The starting design is a 64-residue minibinder against a globin from a Planctomycetota bacterium. Its second helix lies against a largely hydrophobic patch on the target's helices, while its sheet pairs with the target's C-terminal tail.

Target sequence: MTQTDAPSLWERFGGDPVFAPLLADFYARVAASPIRPLFPEDFAETLQKQFAFQSEFWGGPARYSPWRGHPRLRARHLPFTIGMPEATAWLACMEAAVAASAMSEAMRPMFLERMRAIAMAMINQPVGDPPRDT

Starting design: VTREELEEIKEYFREIRDIRQTENNVYFRYEYDGEEYEWFRIRKTPGFTVDILYQAFFFYSFLK

Modelled complex:
């Protein structure tokens, strides 16, 4: 019996039954894509972290807590320079996985709009000393 | 994005040593063992929120 607001976006997107196979399909597509070299050899932990993070991010169960503050030694060479080609390939993998998923047609546009915004935000560029906060 | 939100991101992703922003950009760097520290820039797209920034940093946490 819920007392609060409407169901979370996690639930509206379809929850665990939708996201688990969607993310597995996504990483299978990544493995066959030009962005494969950006990722570790074994996707098992990557998939678990992604599922946990997206669950928490969309207001579902808070599953990402074990990974918060992950040891720095694990990712010493980040970030890579990510340009438009990498972001576009990432987004294409996500779009295809959503199209093959059980996510309702009504919710796909909202989810994909957010995925597009994320893909654009991943684009980065090395710079010298930045300006002060203004 | 507020300064408080940027500080929360640093607590959430401990590999981020420093983060700053201007009207149109976010700047961040990771701690390196070597002698050089690189700053990176993310451009703020229209509708940019701290949630989008969390997702970008999360994506970076997977990279080799």

All structures and binding changes here come from computational prediction, not measurement. Target residues are marked "target", and all others are the binder's. Each trial builds on the reference, the best design so far.

## Trial 1

Would Ile42Lys be considered an affinity-maturing change?

Result: No, predicted affinity erodes sharply. Ile42, on the third strand, rests against target Ala121, and with lysine the binder cannot be placed reliably. Burying a charge there is probably costly.

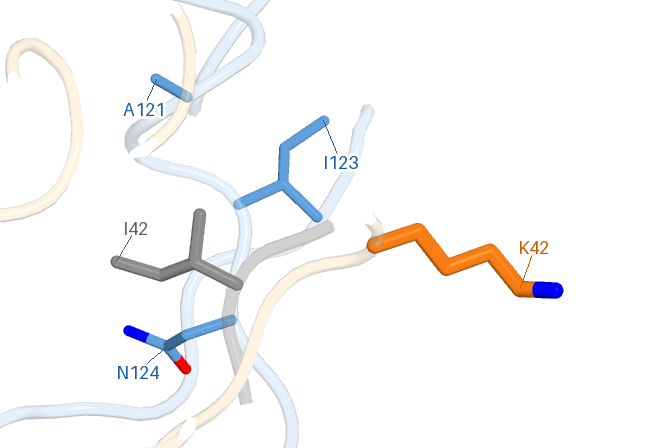
Ile42Lys overlaid on the reference pose near target Ala121, Ile123 and Asn124, with the old side chain gray, the new orange and target residues blue. The close-ups each come from a single predicted structure, whose polar contacts are dashed; the description keeps to bonds found in a majority of the models.

## Trial 2

What does Tyr37Lys/Gln55Ala do to binding?

Result: It strengthens predicted binding and becomes the reference. Loop position 37 makes no lasting contact either way. In the second helix, Ala55 gives up a hydrogen bond to target Gln54 but still touches target Phe53, Phe57 and Ile118. A small nonpolar residue may suit this patch, though neither substitution is tested alone.

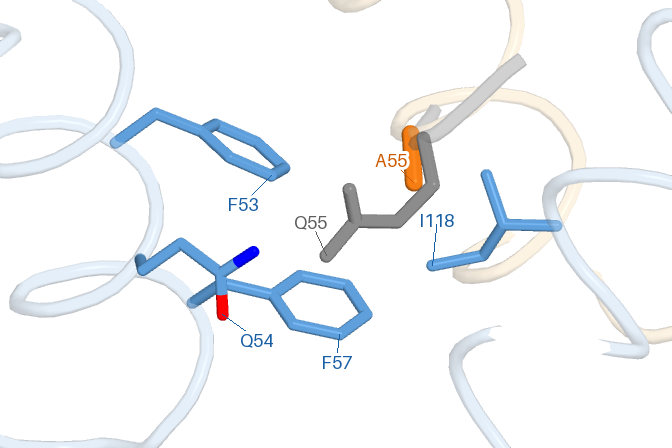
Gln55Ala among target Phe53, Gln54, Phe57 and Ile118.

## Trial 3

Is binding enhanced by Thr22Asp/Thr45Asn?

Result: No, modelled binding is essentially unaltered. Strand position 22 loses contact with target Pro131, while loop position 45 settles more closely against target Met120. These changes may cancel, or both may matter little.

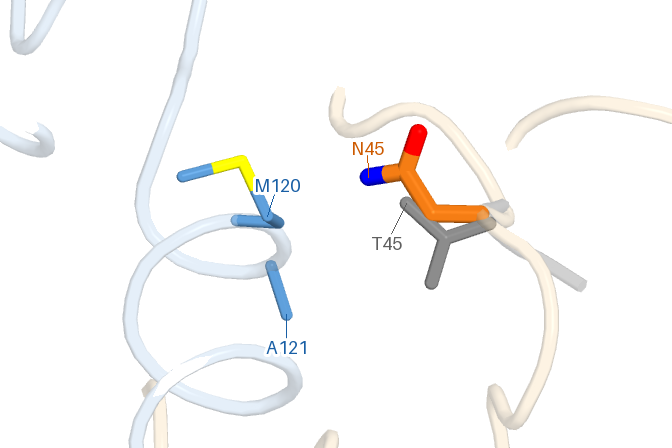
Thr45Asn beside target Met120 and Ala121.

## Trial 4

Would you keep Phe40His/Leu63Asn or drop it?

Result: Drop it; predicted binding suffers badly. On the third strand, His40 retains target Pro126 but trades target Asn124 for target Gln125. Near the binder's end, Asn63 loses leucine's contact with target Phe39. Both substitutions replace hydrophobic surface with polar groups, a plausible cause.

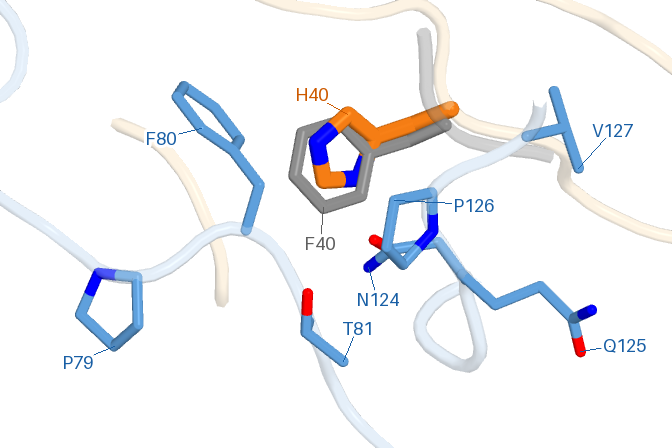
Phe40His near target Phe80, Asn124, Gln125 and Pro126.

## Trial 5

Gain, loss or no change from Arg3Leu/Ala55Gln/Phe59Leu?

Result: A predicted loss. The first helix forfeits Arg3's salt bridge to target Asp133. In the second, Gln55 regains its hydrogen bond, while the smaller Leu59 keeps target Trp90 and Met122 but loses target Gln50, Phe53 and Ile118. Any of the three could contribute.

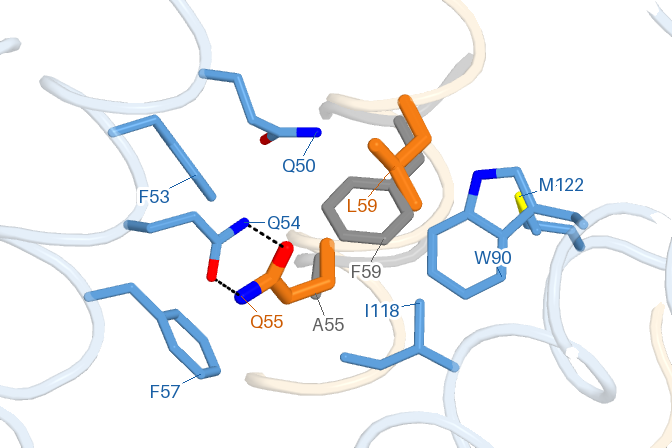
Phe59Leu and Ala55Gln near target Phe53, Gln54, Trp90 and Met122.

## Trial 6

Would Tyr30Lys/Glu38Tyr count as affinity maturation?

Result: No, it erodes computed affinity. On the second strand, Lys30 shifts tyrosine's packing and hydrogen bond from target Ala75 to target Leu78. Loop position 38 lets go of target Pro126, and Glu15 loses a salt bridge to target Arg72. The new contacts apparently fail to compensate.

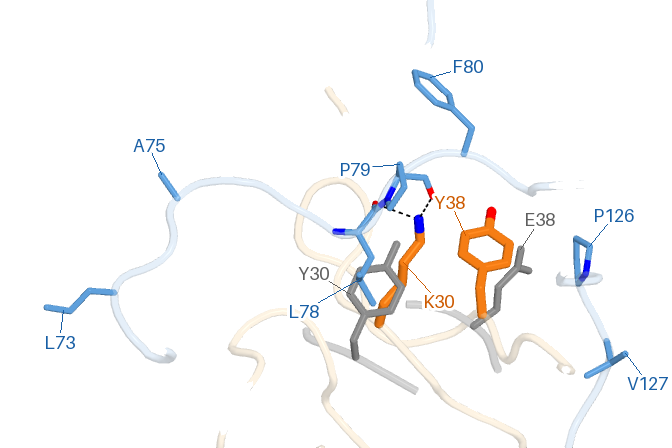
Tyr30Lys and Glu38Tyr near target Ala75, Leu78 and Pro126.

## Trial 7

What does Thr22His/Asp51Tyr/Ile52Met do to binding?

Result: It greatly weakens predicted binding. His22 still meets target Pro131. Early in the second helix, Tyr51 leans on target Phe57, while Met52 keeps target Ala117 but loses target Ile118. These modest shifts do not explain so large a drop.

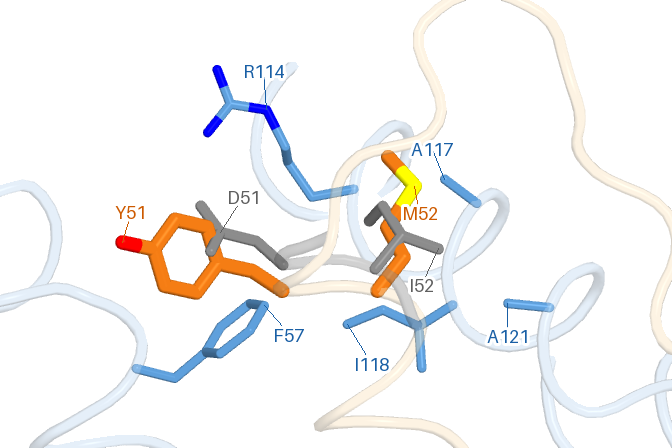
Ile52Met and Asp51Tyr near target Phe57, Ala117 and Ile118.

## Trial 8

Does Ile52Gln enhance binding to the target?

Result: No, predicted binding is much the same. Like methionine, glutamine touches target Ala117 but not target Ile118. Losing that contact is therefore unlikely to account for trial 7 by itself.

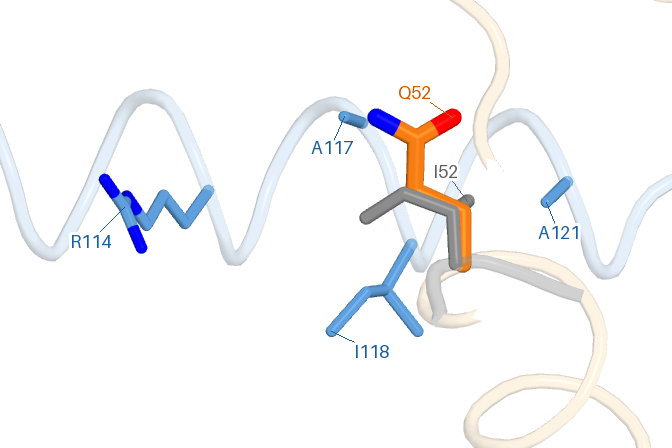
Ile52Gln beside target Ala117 and Ile118.

## Trial 9

Would you keep Ala56Val or drop it?

Result: Either way; modelled binding doesn't shift, and the reference stands. Valine occupies alanine's place in the second helix, against target Ala121 and Met122. There seems to be room for a little more bulk, but no reward.

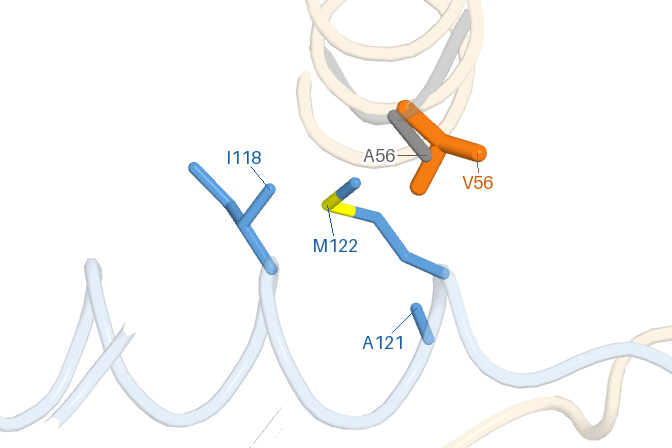
Ala56Val near target Ile118, Ala121 and Met122.

## Trial 10

Gain, loss or no change from Phe59Tyr?

Result: No predicted change. The ring keeps its packing, and the hydroxyl adds hydrogen bonds to target Gln50 and Gln54. These may only repay the cost of stripping water from the polar groups.

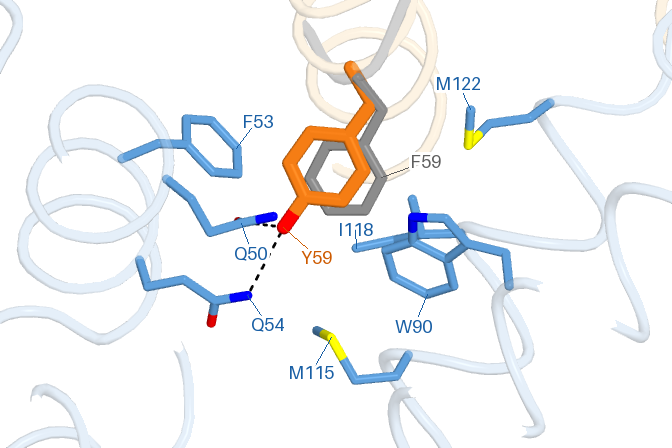
Phe59Tyr among target Gln50, Phe53, Gln54 and Trp90.

## Trial 11

Would Phe28Ile be considered affinity-maturing?

Result: No, predicted affinity falls steeply. Neither side chain at this second-strand position holds a target contact, yet the binder shifts, losing links to target His70, Pro71 and Asp133. Phe28 may support the binder's own fold and so position other residues.

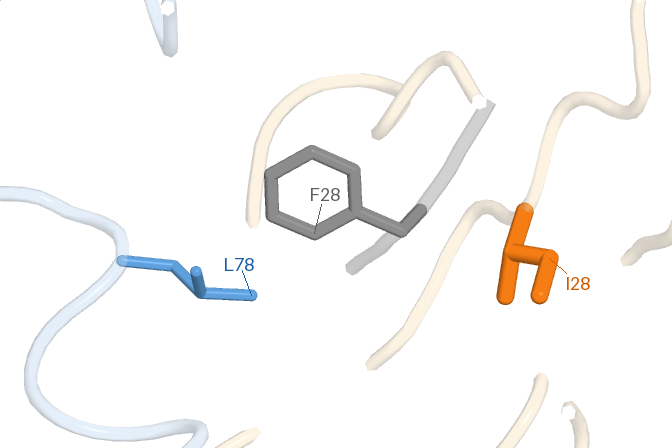
Phe28Ile near target Leu78.

## Trial 12

What does Arg3Lys do to binding?

Result: Nothing notable; computed binding holds steady. Lysine keeps the positive charge but only grazes target Asp133, suggesting that arginine's salt bridge contributes little.

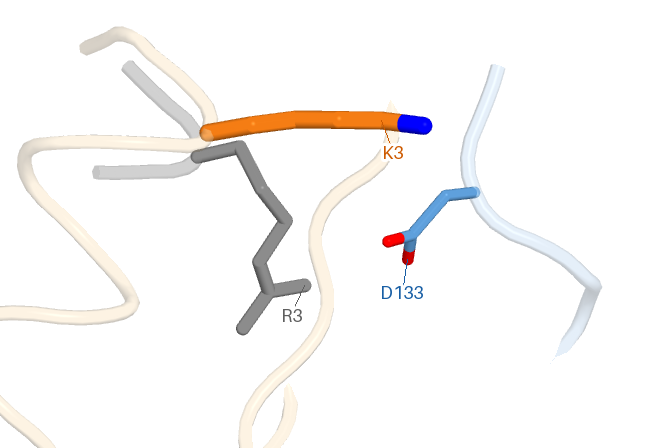
Arg3Lys near target Asp133.

## Trial 13

Is binding enhanced by Thr49Asp?

Result: Yes, predicted binding is enhanced, and this becomes the reference. Thr49, in the loop before the second helix, has no regular partner, whereas aspartate forms a salt bridge with target Arg114. That charge pairing probably drives the gain, perhaps helped by new packing of Phe48 against target Ala121 and Ile52 against target Arg114.

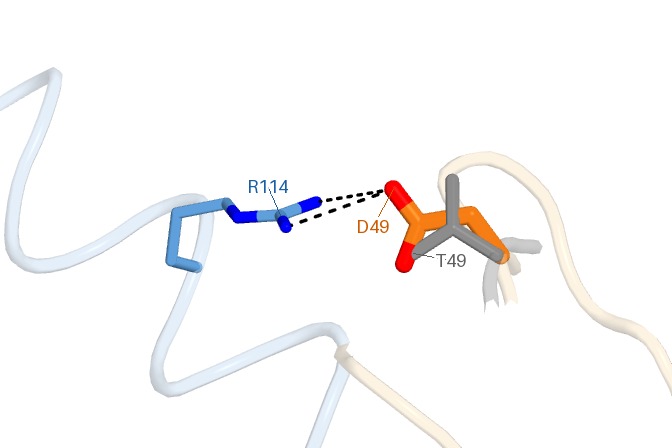
Thr49Asp beside target Arg114.

## Trial 14

Would you keep Gln21Leu/Tyr32Phe/Phe40Leu or drop it?

Result: Drop it; modelled binding suffers. On the first strand, Leu21 preserves its backbone hydrogen bonds to target Asp133 and Thr134. Loop residue Phe32 keeps target Ala75 and Arg76 and adds target Arg74, while Leu40 retains target Asn124 and Pro126. The contacts leave the loss unexplained.

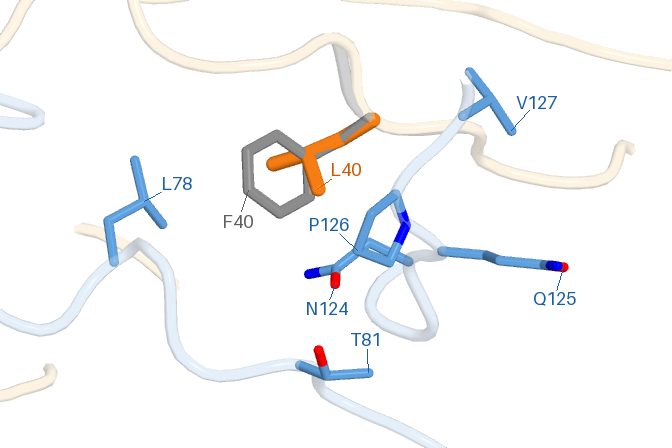
Phe40Leu near target Asn124 and Pro126.

## Trial 15

Gain, loss or no change from Tyr32Phe/Phe40Leu/Phe59Met?

Result: A predicted gain, giving a new reference. Phe32 stays against target Ala75 and Arg76, and Leu40 adds target Phe80. Met59 keeps target Gln50, Phe53 and Met122 but loses target Trp90 and Ile118. Flexible methionine may fit this pocket better, but the variant differs from trial 14 both in having Met59 and in retaining Gln21, so the credit cannot be assigned.

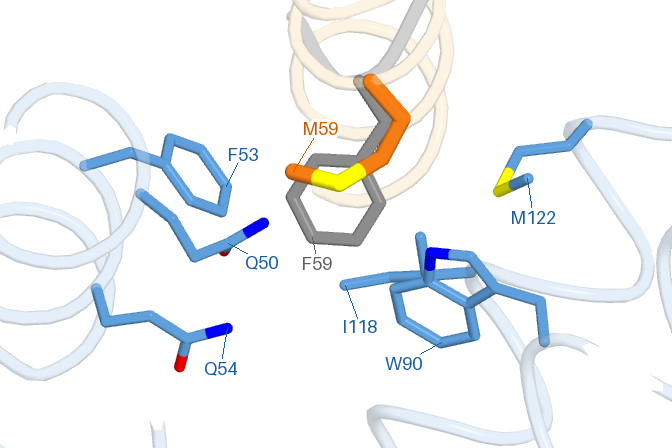
Phe59Met among target Gln50, Phe53, Trp90 and Met122.

## Trial 16

Would Tyr30Phe mature affinity?

Result: No, predicted affinity stays flat. The ring remains against target Phe80 and also reaches target Leu73, so the hydroxyl appears dispensable.

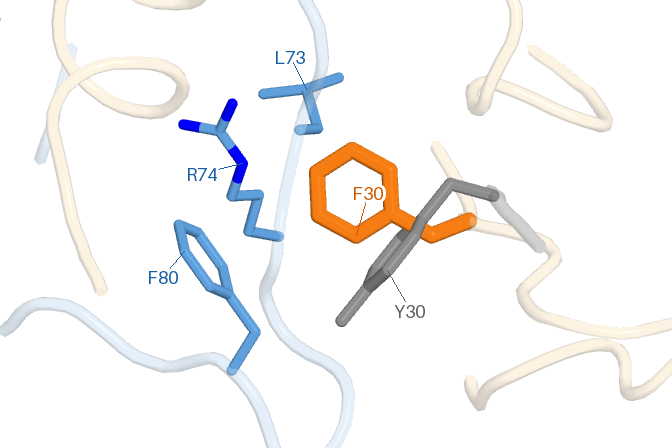
Tyr30Phe near target Leu73, Arg74 and Phe80.

## Trial 17

What does Leu40Trp do to binding?

Result: It weakens computed binding. Tryptophan adds contacts with target Thr81 and Gln125, but positions 30, 40 and 60 all lose target Phe80. The bulky ring probably disrupts this hydrophobic cluster.

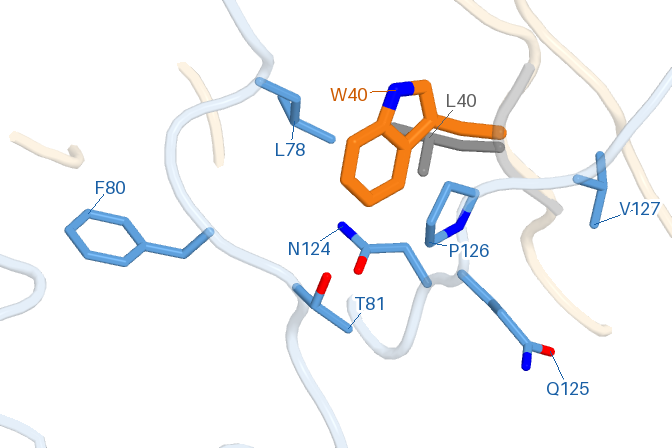
Leu40Trp near target Phe80, Thr81, Gln125 and Pro126.

## Trial 18

Is binding enhanced by Phe13Ser/Arg14Met?

Result: No, predicted binding is greatly diminished. In the loop after the first helix, Ser13 loses the ring's contact with target Pro71 and only brushes target Leu73. Met14 lies against target Arg72, giving up arginine's hydrogen bond to target His70. Either substitution could loosen the loop's hold.

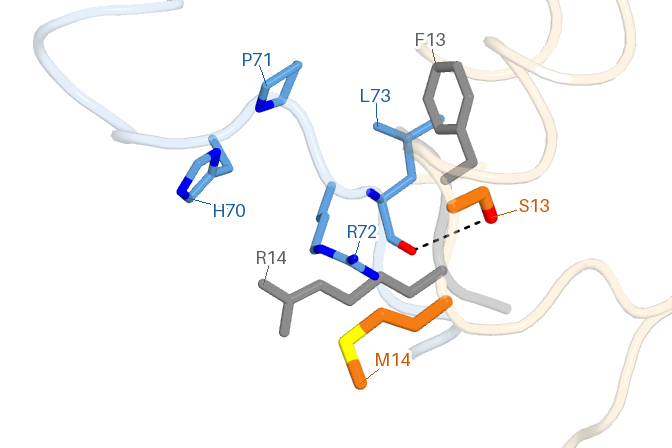
Arg14Met and Phe13Ser beside target His70, Pro71, Arg72 and Leu73.

## Trial 19

Would you keep Glu15Phe/Asp49Tyr/Ala56Leu or drop it?

Result: Drop it; predicted binding suffers severely, and no reliable placement emerges. In the reference, loop residue Glu15 touches target Arg72 and Leu73, Asp49 pairs with target Arg114, and Ala56 sits against target Ala121 and Met122. Lost charge complementarity and crowding at position 56 are both plausible causes.

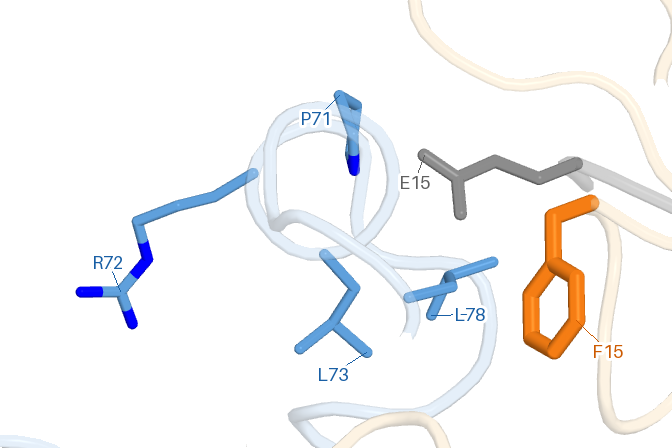
Glu15Phe near target Pro71, Arg72 and Leu73.

## The final design

The best design is that of trial 15, which carries Tyr32Phe/Tyr37Lys/Phe40Leu/Thr49Asp/Gln55Ala/Phe59Met. It is predicted to bind far better than the start, with a confidently modelled interface.

Final sequence: VTREELEEIKEYFREIRDIRQTENNVYFRYEFDGEEKEWLRIRKTPGFDVDILYAAFFMYSFLK

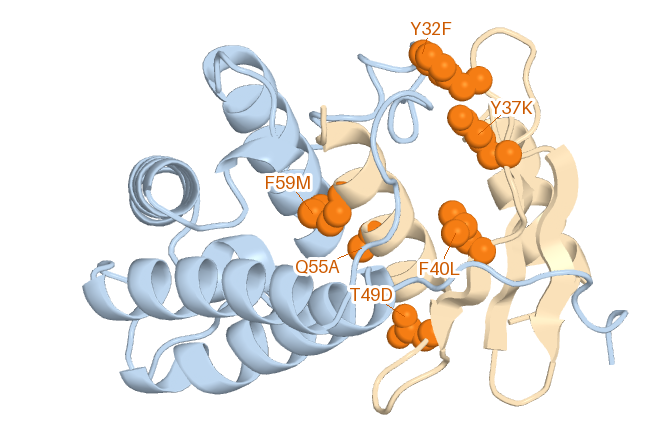
The final complex, with the target pale blue, the binder pale orange and side chains that differ from the start as orange spheres.

## What this target wants

The predictions favor a mostly nonpolar helix face against target Phe53, Ile118, Ala121 and Met122. Alanine or valine suits position 56, and Ala55 and Met59 each belong to an improved combination. Phenylalanine and tyrosine perform alike at 59, and position 52 tolerates glutamine. The clearest single gain is aspartate at 49, opposite target Arg114.

Along the sheet, they favor Ile42, Phe28, an aromatic ring at 30 and a moderately sized hydrophobic residue at 40, the last three gathered around target Phe80. Phe13 and Arg14 are best retained against target Pro71 and His70.

They disfavor lysine at 42, isoleucine at 28 and tryptophan at 40, each tested alone. Polar replacements at 40 and 63 and bulky ones at 49, 51 and 56 are also suspect, though that evidence comes only from combined substitutions.